# A minibinder on the strands and loops of a methionine–tRNA ligase

The binder covers a patch of strands and loops on methionine–tRNA ligase from Candidatus Shapirobacteria, where charged side chains mingle with nonpolar ones and exposed backbone. The target sequence may represent just one domain. All structures and binding outcomes here are computed, not measured.

Target: MDQIKYDDFAKVEFLVGEIKEAIEVEGSDKLLRLQVDFGEENLRTVFSGIKKWYKPEEIVGKKTVFVTNISPRKIMGEESQAMIFGAEDESGENMSMLLLDKDLPVGSKVF

Starting 63-residue binder: MTRRERIAEILLEAEEEGVDISEAYLKIKDNKLPGAYVKLPDGNLVYVTLEDIIYDYDKFAPN

This is the structural model for those sequences.
């Protein structure tokens, strides 16, 4: 198992985001399309493979952790501009978002 | 490996080399086509349906 240096960890940007909208992607077993508020001028579009564990109505309004400096992937003509950070059990049958213990503003940095 | 799985790996590799597979998705959907050709980096064409493209997105879905 290789150890990483702090400089490697510091390359990844994590921000608190609030999910403002979520919809299922037609025909997809895995994807939700999210609109996420990071305190920026515009919401970011995020395609996230969490449909197995979450329905849209369960997650709208939640603040959770996102990787925000991931290279965008174009999906159905839109760029996916962040990646939700999550935890899963060993089997992968259960997954959880990482919610904030105390309320913080959108765009707060995670370290 | 199924045909759909083989197409998904081909599409992912093409996407990593800069091919915009979402353009094919929009062309098929907007024009109600049964499929479309995607031009690969080597110049060959692959015929894909919406289901092939969605399978690619699902197989390699981000978190």
């Amino acid at each position: 198992m290789d150890q990483i240096k702090y400089d490697d960890f510091a390359k990844v940007e994590f921000l608190v985001g609030e999910i403002k909208e979520a919809i299922e992607v037609e025909g997809s077993d895995k994807l939700l399309r999210l609109q996420v508020d990071f305190g920026e001028e515009n919401l970011r579009t995020v395609f996230s493979g969490i449909k197995k564990w979450y329905k849209p109505e369960e997650i709208v309004g939640k603040k959770t952790v996102f990787v925000t400096n991931i290279s965008p992937r174009k999906i159905m003509g839109e760029e996916s501009q962040a990646m939700i950070f999550g935890a899963e059990d060993e089997s992968g049958e259960n997954m959880s978002m990482l919610l904030l213990d105390k309320d913080l503003p959108v765009g707060s940095k995670v370290f | 490996m199924t045909r759909r799985e083989r197409i998904a790996e081909i599409l992912l590799e093409a996407e990593e080399e800069g091919v915009d597979i979402s353009e094919a998705y929009l062309k098929i959907k907007d024009n109600k086509l049964p499929g479309a050709y995607v031009k690969l980096p080597d110049g060959n064409l692959v015929y894909v349906t919406l289901e092939d493209i969605i399978y690619d997105y699902d197989k390699f879905a981000p978190n």

Swaps are made in the binder, and each variant is compared with the incumbent, the best design so far.

## The edge around target Arg73 and Met76

The first variant changes glutamate 15 to glutamine, tyrosine 57 to methionine and alanine 61 to tryptophan. Glu15 pairs with target Arg73, Tyr57 lies against target Ile75 and Met76, and Ala61 touches target Lys30. The swaps are predicted to disfavor complex formation strongly. No reliable pose emerges, so the cause is unclear.

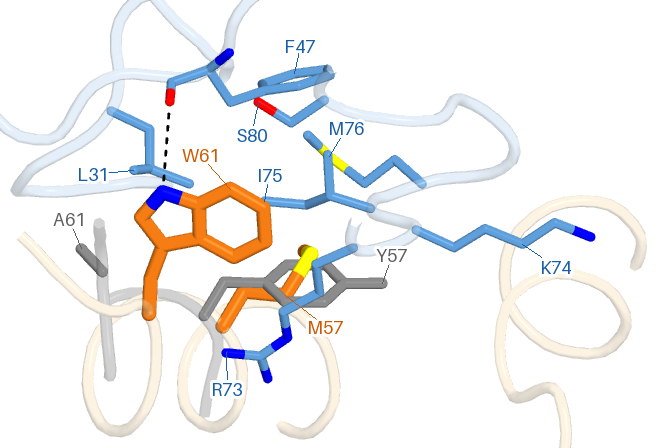
Tyrosine 57 to methionine and alanine 61 to tryptophan near target Leu31, Arg73 and Met76, with old side chains gray, new ones orange and target residues blue. Throughout, dashed lines are the polar contacts of just the one model drawn; the discussion ignores those that don't recur across predictions.

Next come aspartate 20 to valine, tyrosine 25 to glutamate and alanine 61 to serine. The originals meet target Lys74, Met76 and Lys30, respectively. The prediction flags a large affinity loss. The pose is uncertain, though valine cannot keep the salt bridge to Lys74.

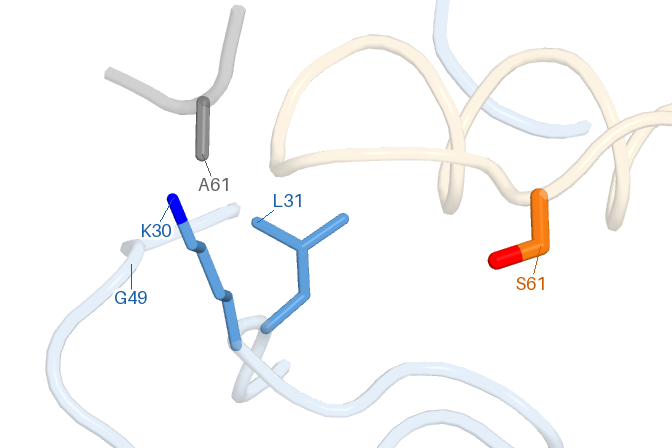
Alanine 61 to serine, laid onto the earlier pose, near target Lys30, Leu31 and Gly49.

## The binder's tail and target Lys74

Asparagine 63 to tryptophan alters the last residue, which touches target Met83 and Ile84 and hydrogen-bonds through its backbone to target Ser48. This variant is predicted to bind better and becomes the incumbent. Trp63 keeps the Ser48 bond, adds a backbone bond to Ile84, and packs against target Ile50, Ile84, Gly86, Ala87, Glu88 and Met95. Its broad ring probably buries surface that asparagine cannot reach.

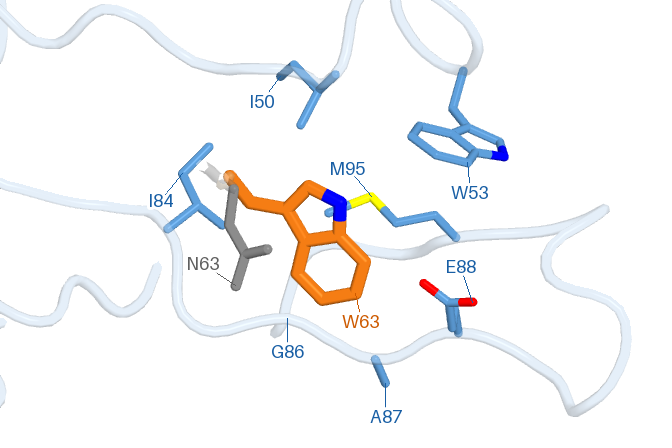
Asparagine 63 to tryptophan among target Ile50, Ile84, Glu88 and Met95.

Aspartate 20 to alanine changes the salt-bridge partner of target Lys74. In the model, this strongly disfavors the complex. Ala20 makes no lasting contact, and binder Leu26 loses target Met76. The charge pair seems to hold this edge in place.

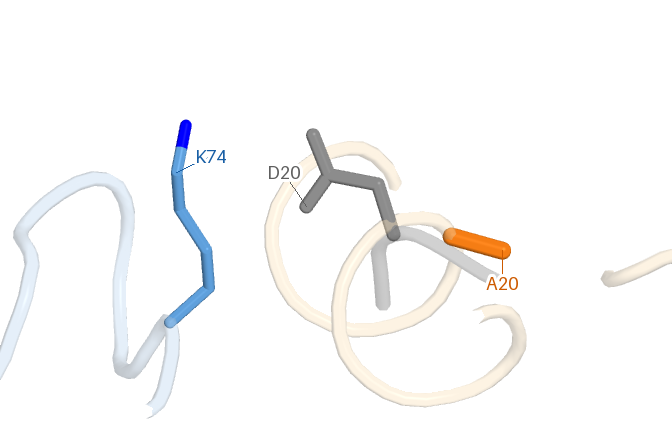
Aspartate 20 to alanine beside target Lys74.

Another variant combines aspartate 20 to asparagine, serine 22 to leucine and tyrosine 57 to histidine. Asp20 and Ser22 meet target Lys74, while Ser22 and Tyr57 bond to the target backbone at Gly77 and Met76, respectively. A large drop in affinity is predicted. No dependable pose results; losing Asp20's charge may contribute.

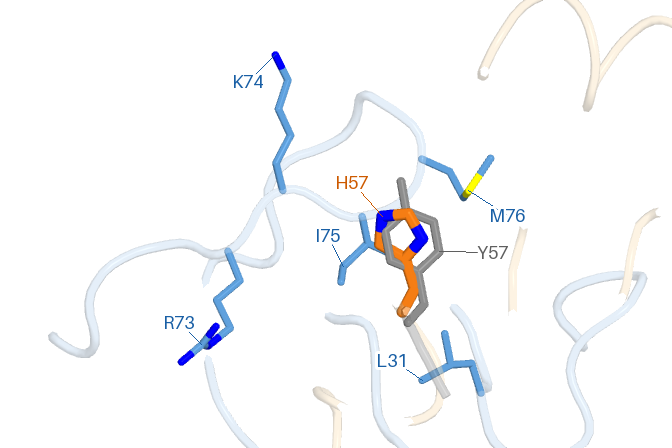
Tyrosine 57 to histidine near target Arg73, Ile75 and Met76.

Glutamate 15 to aspartate, serine 22 to asparagine and tyrosine 57 to arginine alter contacts with target Arg73, Gly77 and Met76, respectively. The variant is expected to bind far worse. Without a trustworthy pose, no swap can be singled out.

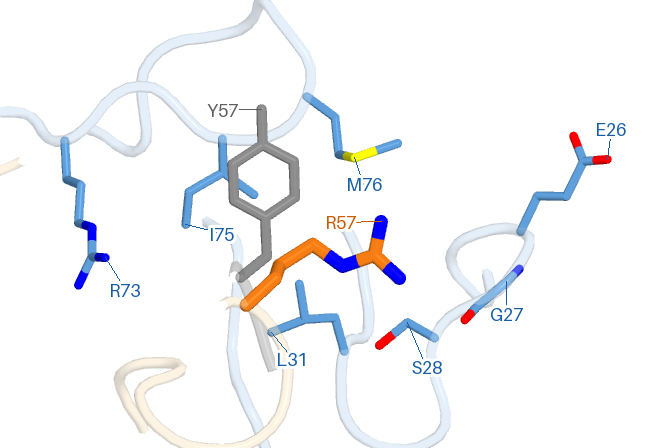
Tyrosine 57 to arginine near target Ser28, Arg73 and Ile75.

## Helix 3 and its neighbors

Leucine 50 to glutamate, aspartate 56 to phenylalanine and tyrosine 57 to tryptophan all fall in the binder's third helix. Leu50 has no stable target contact, Asp56 pairs with target Arg73, and Tyr57 covers target Ile75 and Met76. Together they are predicted to favor the complex, and all three carry forward. Glu50 makes no steady contact, Phe56 only grazes Arg73, and Trp57 keeps the packing without tyrosine's hydrogen bond. Better nonpolar coverage may outweigh the lost polar contacts.

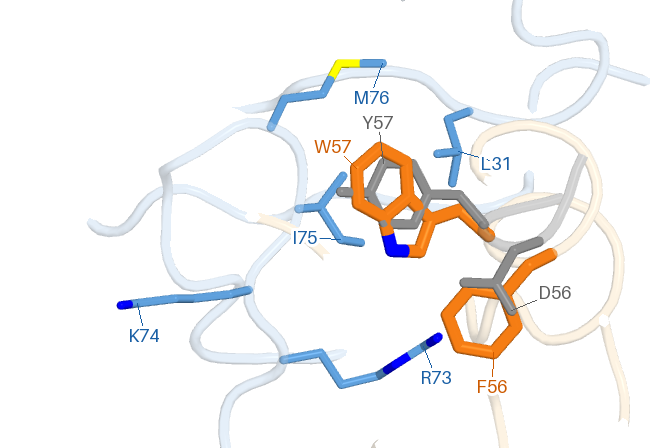
Tyrosine 57 to tryptophan and aspartate 56 to phenylalanine near target Arg73, Ile75 and Met76.

The next swaps are leucine 26 to glutamate, phenylalanine 60 to tryptophan and alanine 61 to phenylalanine. Leu26 rests on target Met76 and Gly77, Phe60's backbone bonds to target Arg73, and Ala61 brushes target Leu31, Gly49 and Arg73. The model flags a large affinity loss. Phe61 gains packing, including on target Leu31 and Phe47, but Glu26 loses Met76 and the tail loses its bonds to target Ser48 and Gly49. Bulk at 61 may displace the tail.

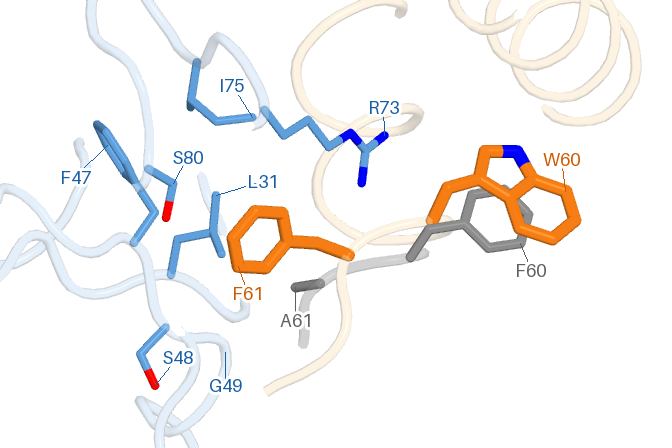
Alanine 61 to phenylalanine and phenylalanine 60 to tryptophan near target Leu31, Phe47 and Arg73.

Tryptophan 57 to tyrosine restores the original ring over target Ile75 and Met76. It is predicted to bind worse. Tyr57 adds packing on target Arg73 and a bond to target Lys74's backbone, while binder Ser22 loses its bond to Met76. This isolated swap supports tryptophan, perhaps because the larger ring seats this edge better.

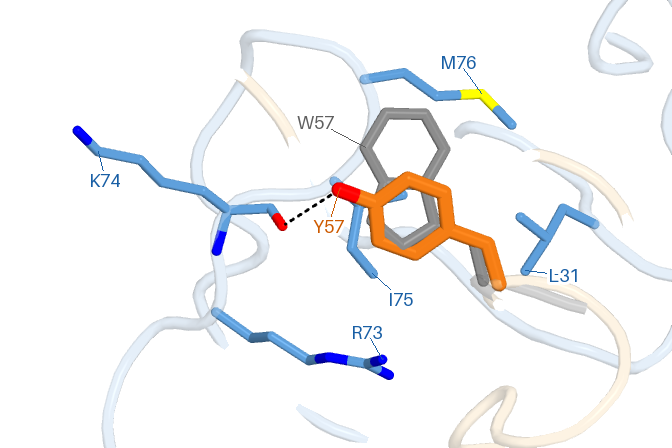
Tryptophan 57 to tyrosine beside target Lys74, Ile75 and Met76.

Tyrosine 25 to threonine and leucine 26 to tryptophan, both at residues touching target Met76, accompany aspartate 58 to glutamine. Asp58 hydrogen-bonds to target Ser28 and the backbone of target Asp29. Complex formation is computed to be much less favorable. No credible pose is available to explain why.

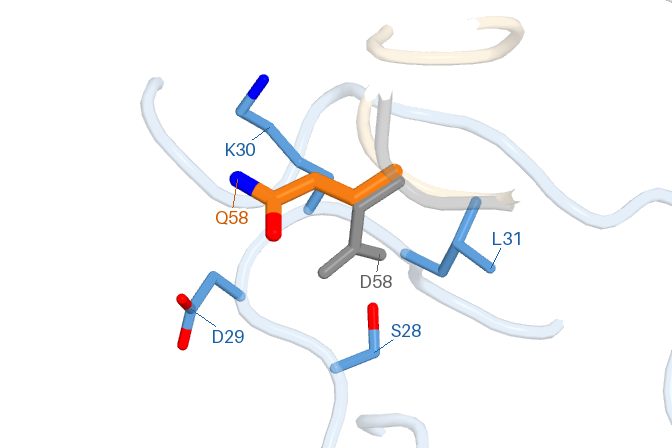
Aspartate 58 to glutamine, laid onto the earlier pose, near target Ser28, Asp29 and Lys30.

## Helix 2 and the tail

Leucine 26 to methionine changes a side chain lying on target Met76 and Gly77. Predicted affinity is about the same, and the incumbent stays. Met26 keeps both contacts, as befits a similarly sized nonpolar residue.

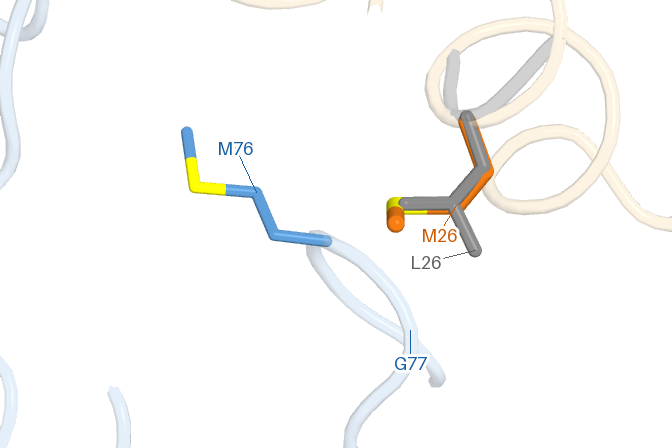
Leucine 26 to methionine against target Met76 and Gly77.

Leucine 26 to methionine returns with lysine 27 to glutamate and proline 62 to tryptophan. Lys27 has no steady contact; Pro62 touches target Met83 and shares a backbone bond with target Gly49. The variant is expected to bind better, and all three swaps are kept. Trp62 preserves those contacts and adds target Ile70 and Arg73, while Met26 packs as before and Glu27 makes no lasting contact. The added packing is a plausible cause, though its effect is not separated from that of Glu27.

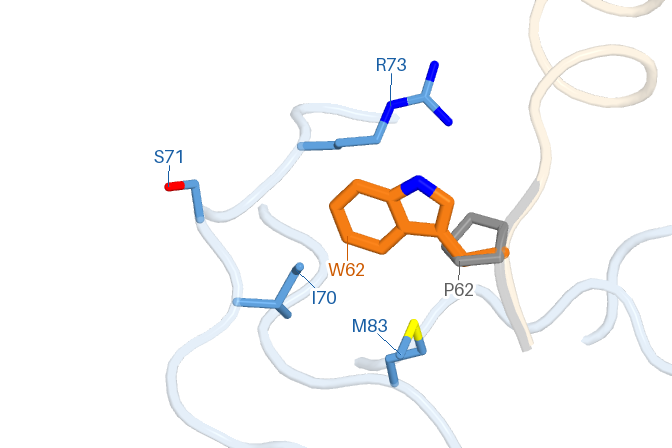
Proline 62 to tryptophan among target Ile70, Arg73 and Met83.

Isoleucine 54 to tryptophan, alanine 61 to histidine and tryptophan 63 to tyrosine come together. Ile54 touches target Gly27, Ser28 and Met76, Ala61 skims target Leu31, and Trp63 spans target Ile50 to Met95. The model strongly disfavors this complex. Trp54 and His61 gain contacts, but Tyr63, despite a new bond to target Glu88, loses its Ser48 bond and much of its packing. Again, the tail may be unseated.

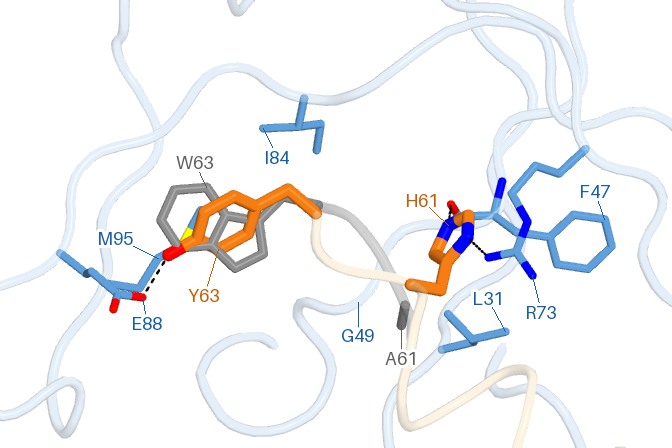
Tryptophan 63 to tyrosine and alanine 61 to histidine near target Phe47, Ile84 and Glu88.

Serine 22 to valine replaces a residue that touches target Lys74 and Ile75 and bonds to the backbone of target Met76 and Gly77. A large affinity loss is predicted. Val22 retains only Lys74; binder Asp20's salt bridge and Met26's packing also vanish. The small hydroxyl probably anchors helix 2.

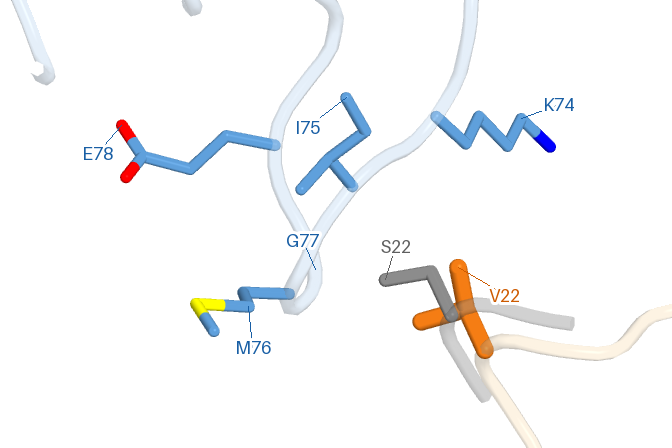
Serine 22 to valine beside target Lys74, Met76 and Gly77.

## Contacts flanking target Met76

Aspartate 20 to proline, isoleucine 54 to valine and aspartate 58 to glutamate alter the partners of target Lys74, Met76 and the Ser28 loop. Modelled binding is far worse. Glu58 keeps the hydrogen bonds, Val54 reaches only Ser28, and Pro20 loses the salt bridge, which may be explanation enough given the alanine result.

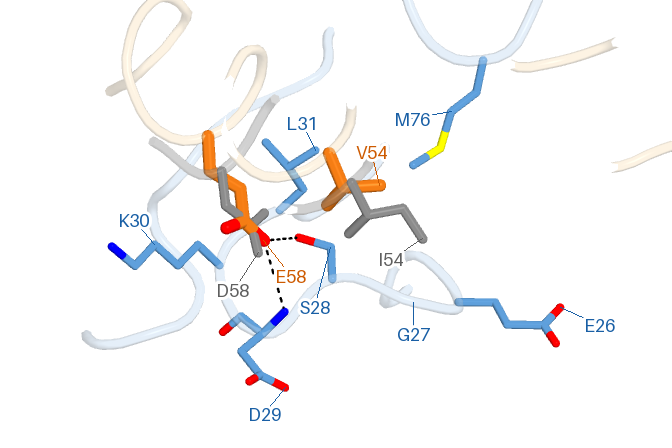
Aspartate 58 to glutamate and isoleucine 54 to valine near target Ser28, Lys30 and Met76.

Tryptophan 57 to tyrosine, phenylalanine 60 to tyrosine and tryptophan 63 to phenylalanine change rings at target Ile75, Arg73 and Ile84, respectively. They are predicted to disfavor the complex. Tyr60 keeps its backbone bond, while Phe63 loses target Ile50 and Ala87. Tyr57 was unfavorable alone, so the others' share is uncertain.

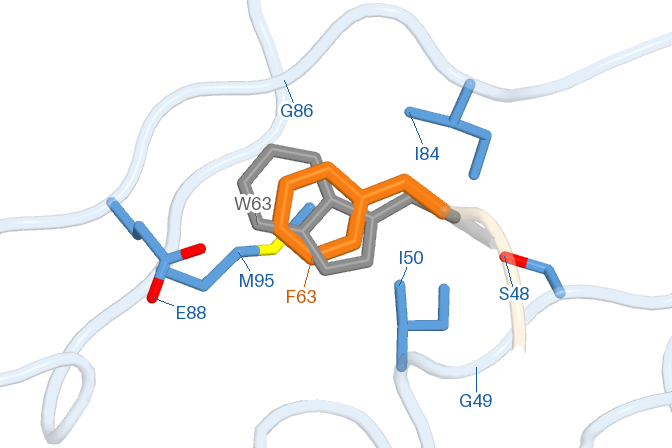
Tryptophan 63 to phenylalanine near target Ile50, Ile84 and Met95.

Glutamate 15 to glutamine, tyrosine 25 to isoleucine and tryptophan 57 to valine replace the salt-bridge partner of target Arg73 and two rings on target Met76. The prediction flags a severe affinity loss. No convincing pose forms, possibly because charge and packing are removed together.

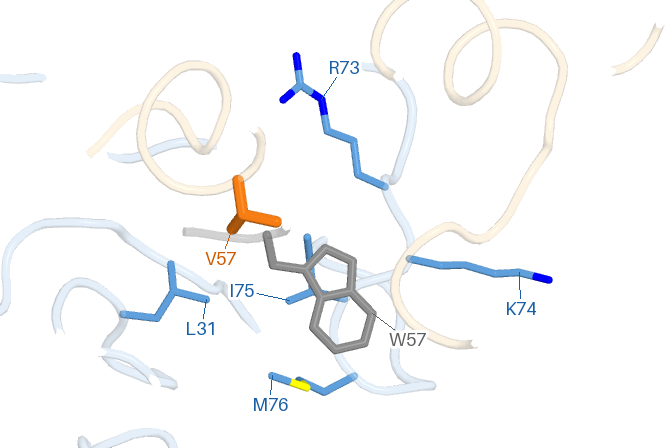
Tryptophan 57 to valine near target Arg73, Ile75 and Met76.

## What the target wants

The best design is the incumbent that introduced Trp62. It also carries Met26, Glu27, Glu50, Phe56, Trp57 and Trp63, and is predicted to bind far better than the start, with a confidently modelled interface.

Final binder: MTRRERIAEILLEAEEEGVDISEAYMEIKDNKLPGAYVKLPDGNLVYVTEEDIIYFWDKFAWW

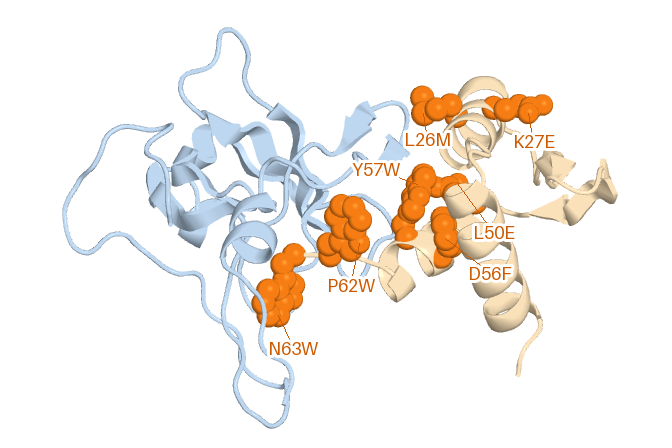
The final complex, with the target pale blue, the binder pale orange and side chains that differ from the start as orange spheres.

The predictions favor tryptophan at binder position 57, over target Ile75 and Met76, and at 63, against target Ile50, Ile84 and Met95. With less direct evidence, they also favor it at 62. They call for aspartate at 20 to pair with target Lys74 and serine at 22 to bond to the target backbone, while either leucine or methionine serves at 26. Binder Glu15, Tyr25, Ile54, Asp58 and Phe60 complete the interface and are sensible to keep, although none was changed alone.

The predictions argue against removing the charge at 20, losing the hydroxyl at 22 or shrinking the rings at 57 and 63. Bulk at 61 is also suspect, though it was tried only in combination: new contacts there coincide with the loss of the tail's backbone bonding to the target.